# Shaping a nanobody against WalR

WalR is a bacterial transcriptional regulatory protein, the response regulator of a two-component system that governs cell wall metabolism. The sequence used here may represent just one of its domains.

Target sequence: MTKKEIALLKLLIERRNEVVSREQILETVWGYDIYPSTRTVDNFILAFRKYFEVDPKIPQYFFSVRGVGYKFVCK

Starting nanobody (VHH): EVQLVESGGGTVQPGGSLRLSCEVSGTISGISQSGWDRQAPGKQRELVATIAYNGDTYYADSVKGRFAISRDKDKNTVYLEMNNLKPEDTAVYYCDVQKESDDEPSPVVSWGQGTQVTVSS

Structure prediction before any mutation:
């Protein structure tokens, strides 16, 4: 995993069971000095599902919340 | 092809309760989440609540503590219990289902035709 992927994973785990907005993810992982693309965040989540989910089409851990962001769920 | 049929809408007084139902049929395999959206006149459609395949739920802040989403897997039906209703809850409520892709980050969403909820004094 890249440094950016590790940073995003750490953020989601630290805020487990909370929705983290795409904007908040961009700010935390990439900072304010870059013109961010939310598609980059979306592709990282897709990669996390491919790596960690039993079935990426039926995620158990990495959930999207439409129009808001992403949540890592652990119980 | 997924078919979504909402019911249970109506007019209630402030503080009242309604239970919305959404019967899901057709090609239901691969649905990762089910949920409810709403659209008030002159406003954008907003996500109200979701329930994931594993039972995880999400609620918009405006309805948290008042609304409860649930699912009956045997009946392929999704419910939204709406309590302590307020005039700002007046909207058309849409049932939805999502199918995730392993190749695209955006899910495919299917919507019902909607059911009207009106809260008026």
């Amino acid at each position: 995993m890249t440094k950016k992927e590790i940073a995003l994973l750490k953020l989601l785990i630290e805020r487990r069971n909370e929705v983290v907005s795409r904007e908040q993810i961009l700010e935390t992982v990439w900072g304010y000095d870059i013109y961010p693309s939310t598609r980059t965040v979306d592709n990282f989540i897709l990669a996390f599902r491919k790596y960690f989910e039993v079935d990426p089409k039926i995620p158990q851990y990495f959930f999207s919340v439409r129009g808001v962001g992403y949540k890592f769920v652990c119980k | 092809e997924v078919q979504l049929v909402e019911s249970g809408g109506g007019t209630v007084q402030p503080g009242g309760s309604l239970r919305l139902s959404c019967e899901v049929s057709g090609t239901i395999s691969g649905i990762s989440q089910s949920g409810w959206d709403r659209q008030a006149p002159g406003k954008q459609r907003e996500l109200v609540a979701t329930i994931a395949y594993n039972g995880d739920t999400y609620y918009a802040d405006s309805v948290k503590g008042r609304f409860a989403i649930s699912r009956d897997k045997d009946k392929n039906t999704v419910y939204l219990e709406m309590n302590n209703l307020k005039p700002e809850d007046t909207a058309v409520y849409y049932c939805d289902v999502q199918k995730e892709s392993d190749d695209e980050p955006s899910p495919v969403v299917s919507w019902g035709q909607g059911t009207q909820v009106t809260v008026s004094s």

The site is rich in positive charge. It spans target helices bearing R39, L46 and R49, a loop from P56 to Q60, and strands that present hydrophobic F63 and V65 along with K71. Target R66 lies in an adjoining loop. The nanobody's CDR1 meets the target backbone at S64, CDR2 covers the hydrophobic patch, and an acidic CDR3 reaches the helices. Residues are numbered sequentially along each chain, not by an antibody scheme.

All structures and effects described here are computed predictions, plausible but untested by experiment.

## Round 1: N54P

With N54P in CDR2, the nanobody is predicted to bind far more weakly. The asparagine hydrogen-bonds to the backbone of target Q60 and rests against target F63, whereas the proline variant cannot be placed reliably. Proline restricts the backbone and lacks an amide hydrogen, so it may distort the loop. The starting design stays.

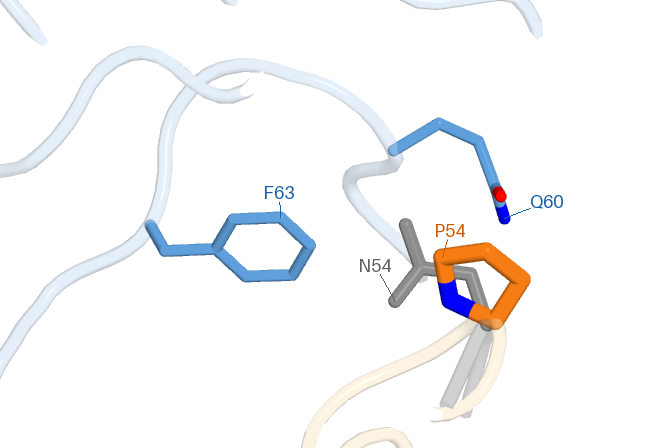
N54P laid onto the earlier design's pose near target Q60 and F63, with the old side chain gray, the new one orange and target residues blue. Dashes in these pictures mark polar contacts in a single prediction; the text counts only contacts that most of the models share.

## Round 2: N54Y

Changing the same position to tyrosine, N54Y, is expected to enhance affinity. The ring gives up the asparagine's contacts and lies against target I58, P59 and Q60. Covering this loop may be useful in the present setting, though that need not mean the position requires a ring. This becomes the best design so far.

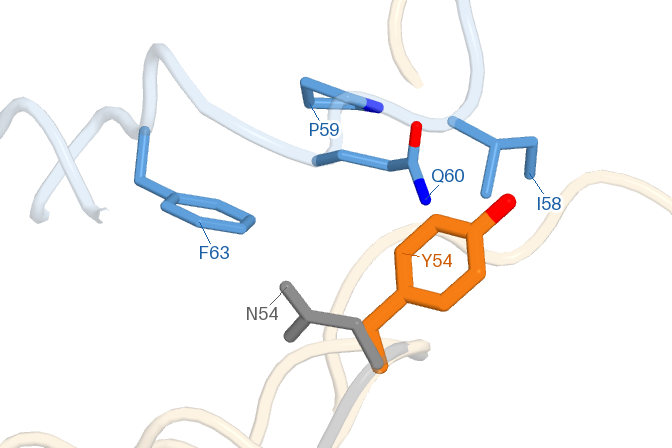
N54Y with target I58, P59, Q60 and F63.

## Round 3: D56E

D56E in CDR2 leaves predicted affinity about the same. Both acids form a salt bridge with target K71 and touch target V73, and the longer glutamate also reaches target F63. Elsewhere, binder L47 meets target V65 and binder Q98 hydrogen-bonds to target S64. The added contacts bring no clear benefit, perhaps because the charge pairing is already satisfied. The change is not adopted in this round.

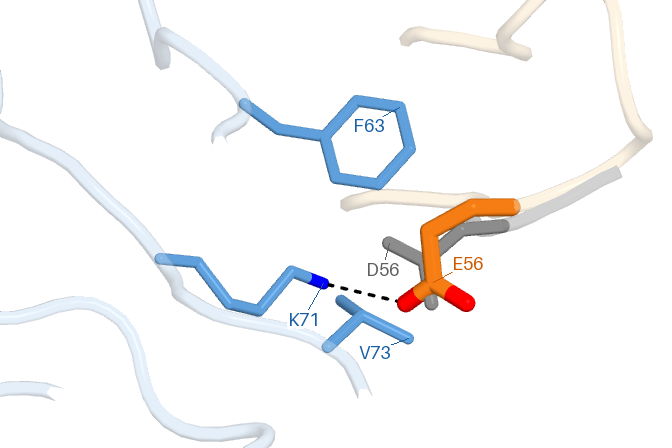
D56E with target F63, K71 and V73.

## Round 4: G30Y, Q33Y and D56E

Combining G30Y and Q33Y in CDR1 with D56E in CDR2 is expected to give a stronger binder. Binder Y30 rests on target K57, which the glycine only grazes. Binder Y33 keeps the glutamine's hydrogen bond to the target S64 backbone, packs against target F63 and S64, and hydrogen-bonds to target R49. Binder E56 again adds contact with target F63.

Nearby, binder S32 gains a hydrogen bond to the target K57 backbone and binder E100 settles against target R49, while binder Q98 loses its hydrogen bond to target R66. Since D56E alone is neutral, the tyrosines are the likelier source of the gain, but this round cannot separate them. All three changes are carried forward.

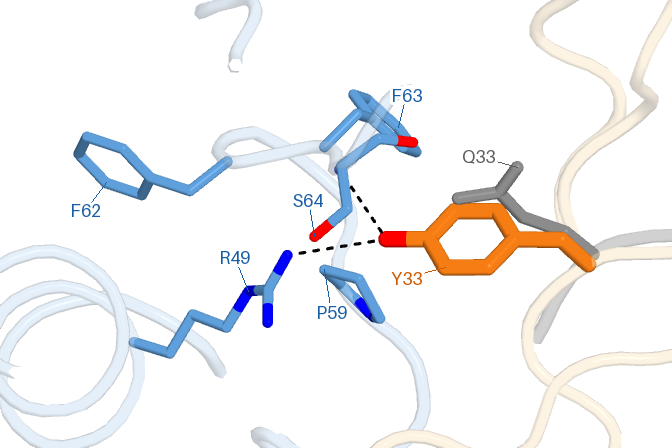
Q33Y with target R49, P59, F62, F63 and S64.

## Round 5: Y33A

Predicted affinity decreases sharply with Y33A. Alanine makes no lasting contact with the target, so the tyrosine's interactions with target R49, F63 and S64 disappear, as does the bond from binder S32 to target K57. This suggests that Y33 anchors CDR1 by combining a broad ring with hydrogen bonding. The tyrosine stays.

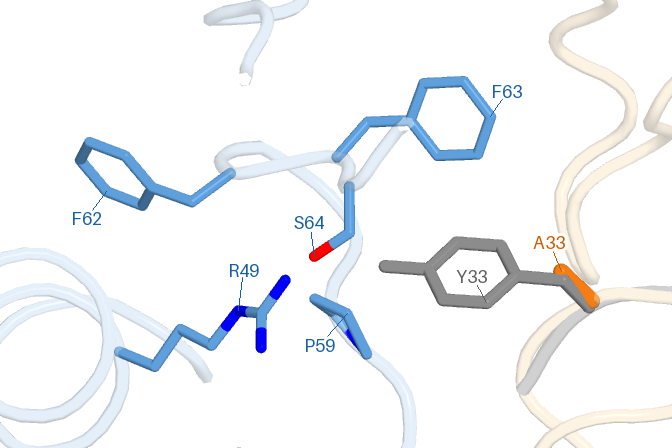
Y33A with target R49, P59, F62, F63 and S64.

## Round 6: Y58D

Y58D in CDR2 is expected to hurt binding severely. The tyrosine covers target V19 and V65, and with aspartate no dependable arrangement of the complex emerges. A short, charged side chain is probably a poor partner for these valines, since it must shed water and gets little packing in return. The change is discarded.

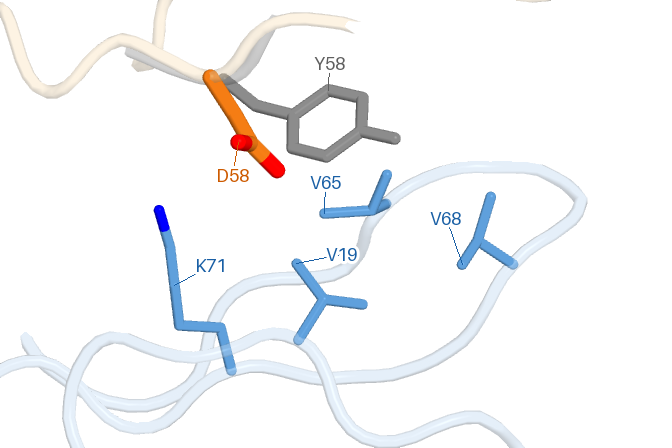
Y58D laid onto the earlier design's pose, with target V19, V65, V68 and K71.

## Round 7: D103E

The variant carrying D103E in CDR3 is predicted to bind more tightly. The aspartate only brushes target L46 and K50, and the glutamate only brushes L46, so these contacts do not explain the gain. Binder E100 does acquire contact with target P59, which may reflect a small adjustment of CDR3. This is now the best design so far.

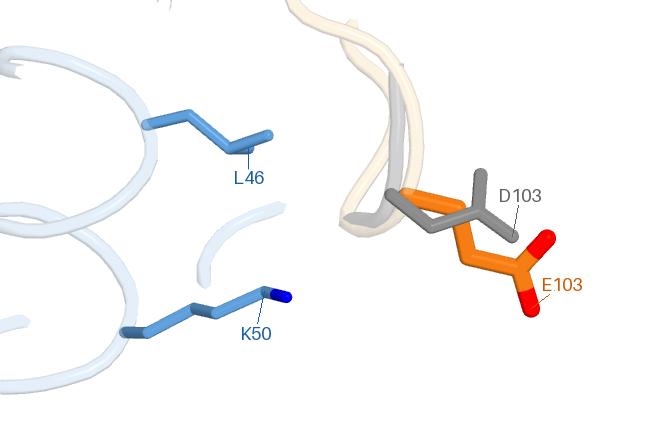
D103E with target L46 and K50.

## Round 8: Y30F, Y54F and E100G

Together, Y30F, Y54F and E100G, one in each CDR, are expected to reduce affinity greatly. Beforehand, binder Y30 lies on target K57 and I58, and binder Y54 on target I58 and Q60. Binder E100 forms a salt bridge with target R49, hydrogen-bonds to target S64 and packs against target R49, K57 and P59. Afterward, the nanobody's placement is uncertain.

The phenylalanines remove only hydroxyl groups, while glycine removes a well-connected side chain and adds flexibility. E100G is thus the natural suspect, although it is not tested alone. None of the three is kept.

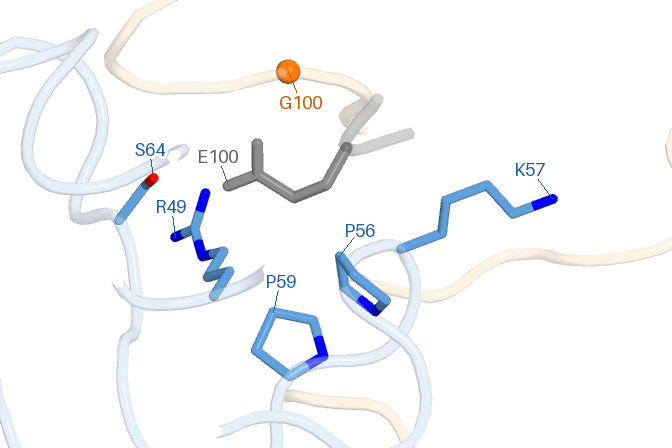
E100G laid onto the earlier design's pose, with target R49, P56, K57, P59 and S64.

## Round 9: S34M

S34M in CDR1 is expected neither to help nor to hurt. Neither serine nor methionine engages the target consistently, so the extra hydrophobic surface apparently finds no partner. The best design so far retains S34.

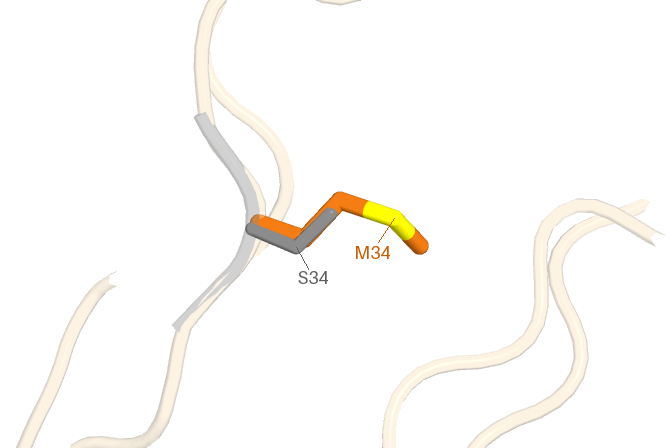
S34M, with no target residue close enough to be drawn.

## Round 10: Y54R

Y54R in CDR2 is expected to make a weaker binder. Arginine keeps the tyrosine's contact with target Q60 but loses that with target I58. It also brings a positive charge toward a site rich in lysine and arginine, which may matter more than the lost packing. The change is dropped.

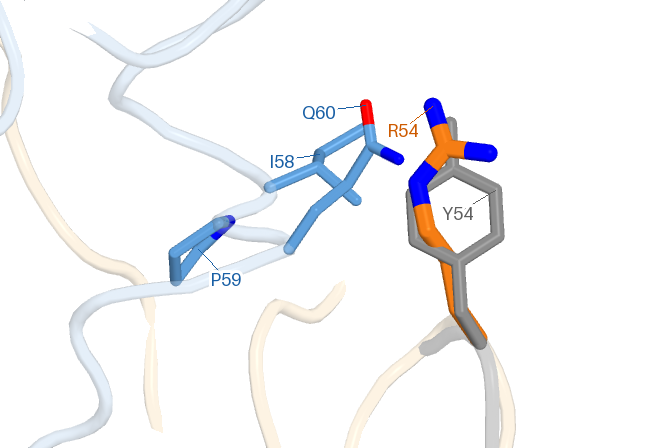
Y54R with target I58, P59 and Q60.

## Round 11: E104V

Predicted affinity holds steady with E104V in CDR3. The glutamate's salt bridge to target R39 is lost, and valine merely skims target L46. A salt bridge can be worth little when water solvates the separated charges nearly as well, which may be the case here. Binder E104 remains.

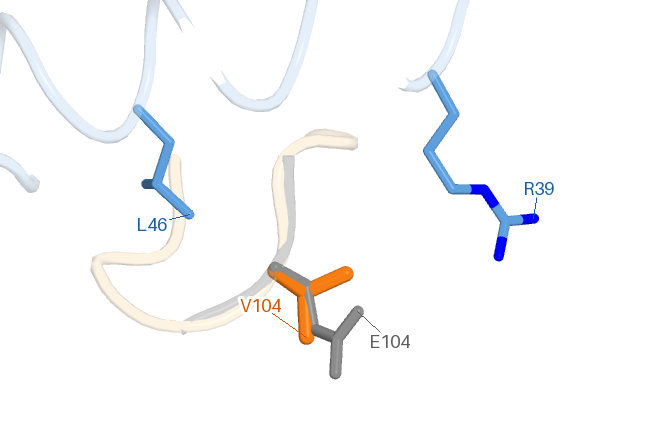
E104V with target R39 and L46.

## Round 12: Y33I, D102Y and P105L

With Y33I in CDR1 and D102Y and P105L in CDR3, the nanobody is predicted to bind much more weakly. Binder I33 scarcely reaches target S64 and lacks the tyrosine's hydrogen bonds and its contact with target F63. Binder Y30 lets go of target I58, and binder S32 of the target K57 backbone.

Binder Y102 touches target P56 and K57 just as the aspartate does. Binder L105 keeps the proline's contact with target D42 but trades target R39 and N43 for Y70. Round 5 suggests that losing Y33 could account for much of the decline, though the CDR3 changes may contribute. The set is rejected.

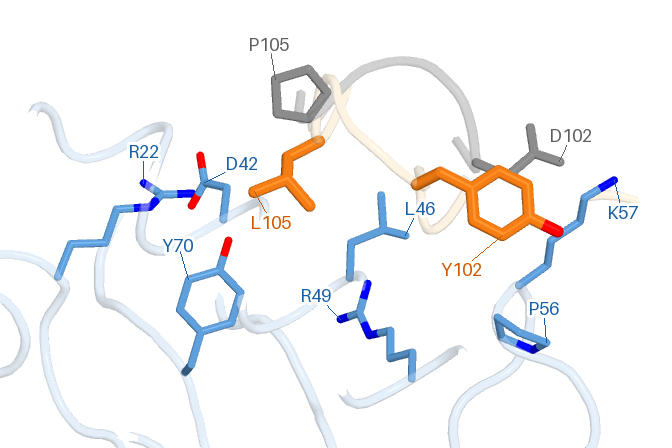
P105L and D102Y, with the old binder laid onto the new pose, beside target R22, D42, L46, R49, P56, K57 and Y70.

## Round 13: Y54S

Y54S makes little difference to predicted affinity. Serine gives up the packing against target I58 and Q60 and has only glancing contact with target P59 and F63. The ring therefore seems dispensable in this design, which points to charge or shape as arginine's problem in round 10. The best design so far keeps Y54.

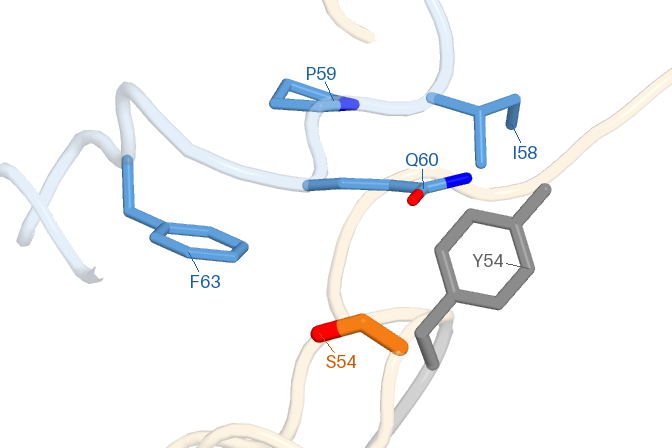
Y54S with target I58, P59, Q60 and F63.

## Round 14: Y33Q

Restoring the original CDR1 glutamine, Y33Q, is expected to reduce affinity. It preserves the hydrogen bond to the target S64 backbone but not the ring's packing or the bond to target R49. Binder S32 again loses its bond to target K57, while binder Q98 gains one to target S64. The penalty is smaller than with alanine, suggesting that glutamine does part of the tyrosine's job. Y33 is retained.

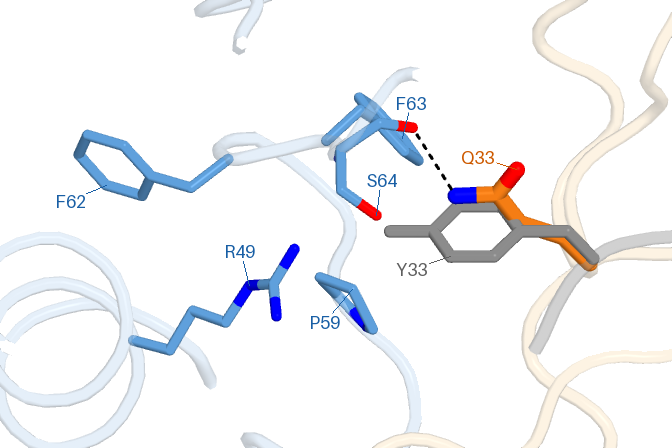
Y33Q with target R49, P59, F62, F63 and S64.

## Round 15: Y54N

With the reversion Y54N, the design is predicted to bind about as tightly as before. Asparagine rests on target F63 instead of I58 and Q60. The tyrosine's advantage in round 2 is no longer evident, possibly because the altered CDR1 now holds the same target loop. A residue's value can depend on what else has changed. Y54 stays in place.

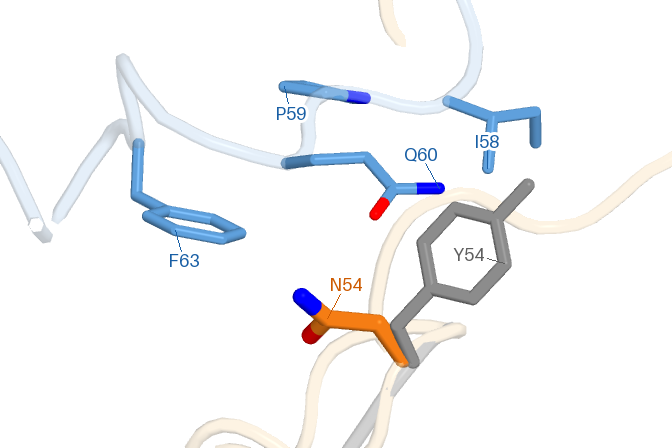
Y54N with target I58, P59, Q60 and F63.

## Round 16: T57W

T57W in CDR2 is expected to hurt binding. This position hydrogen-bonds to target K71 through its backbone, and tryptophan preserves that bond without adding any contact. Meanwhile, binder L47 parts from target V65 and binder Q98 from target R66. The bulky ring may disturb the fit indirectly, and the threonine is kept.

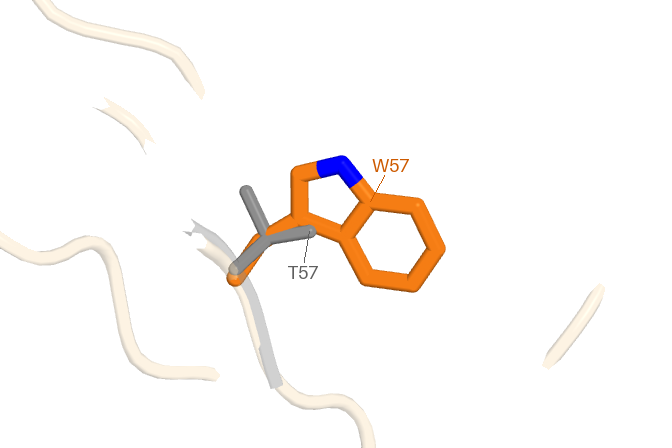
T57W, with no target residue near enough to be drawn.

## Round 17: Y53E

No clear shift in affinity is predicted for Y53E in CDR2. Glutamate lies against target I58 as the tyrosine does, and binder T50 and Y58 both gain contact with target F63. The glutamate's methylene groups may supply enough packing, while its charge is compatible with this basic site. The change is not carried forward.

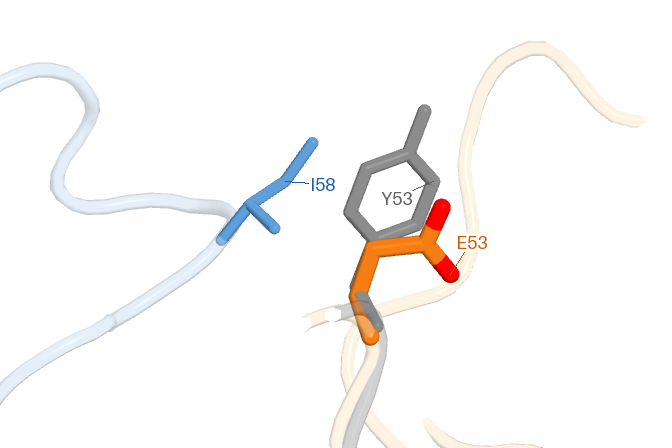
Y53E with target I58.

## Round 18: P105W

Predicted affinity decreases with P105W in CDR3. Tryptophan retains the proline's contacts with target R39 and D42 but loses N43. Binder D102 gains a salt bridge to target K57, and the backbone of binder E103 bonds to target K50. However, binder Q98 no longer packs against target R66, nor binder E100 against target R49 and K57. Compact, rigid proline may hold CDR3 in a more suitable shape, and it stays.

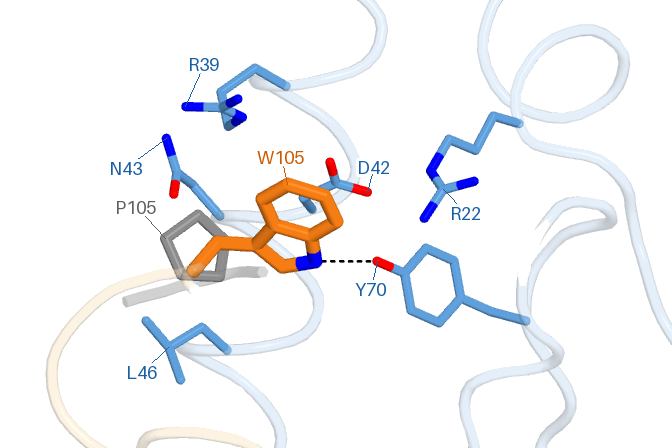
P105W with target R22, R39, D42, N43, L46 and Y70.

## Round 19: E104S

E104S is expected to leave binding essentially unchanged. Like valine, serine forfeits the salt bridge to target R39 and only grazes target L46. With both a polar and a nonpolar replacement tolerated, this charge pair appears to contribute little. The change is not adopted.

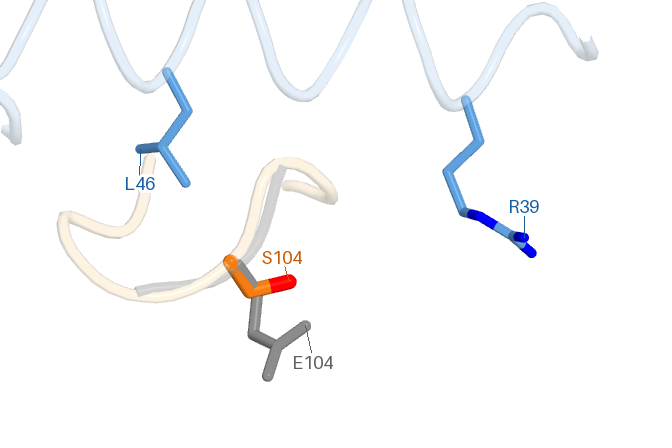
E104S with target R39 and L46.

## The resulting design

The best design overall comes from round 7 and carries G30Y, Q33Y, N54Y, D56E and D103E. It is predicted to bind far more tightly than the starting nanobody, and its interface is modelled with moderate confidence.

Final sequence: EVQLVESGGGTVQPGGSLRLSCEVSGTISYISYSGWDRQAPGKQRELVATIAYYGETYYADSVKGRFAISRDKDKNTVYLEMNNLKPEDTAVYYCDVQKESDEEPSPVVSWGQGTQVTVSS

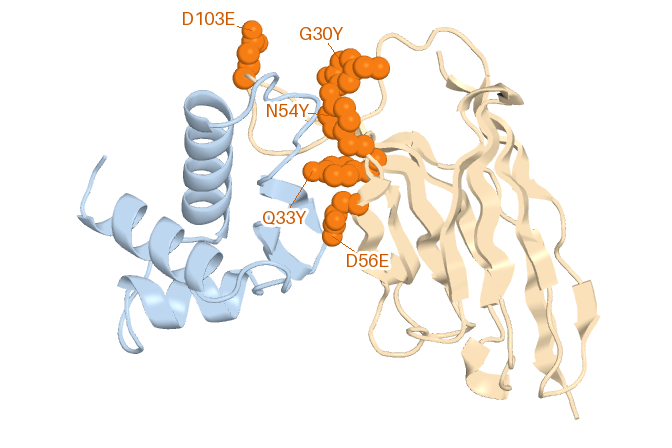
The whole final complex, with the target pale blue, the binder pale orange and side chains that differ from the start as orange spheres.

## What WalR wants from a binder

The predictions favor tyrosine at binder positions 33 and 58. Y33 combines packing on target F63 with hydrogen bonds to target R49 and S64, while Y58 covers target V19 and V65. Binder Y30 adds contact with target K57 and I58, though its contribution is never isolated.

Around these rings, acidic side chains answer the target's positive charge. Either acid at binder position 56 pairs with target K71, and binder E100 pairs with target R49. Binder D37 and D96 pair with target R66, but are not varied. Glutamate is favored over aspartate at binder position 103 for reasons the contacts leave unclear. Binder positions 34, 53 and 104 tolerate the replacements tried, and position 54 accepts tyrosine, serine or asparagine in the final setting.

On the binder, the predictions argue against shrinking Y33, putting aspartate at position 58, placing proline or arginine at 54, and introducing tryptophan at 57 or 105. Removing the side chain of E100 also looks risky, although that evidence comes only from a combined change.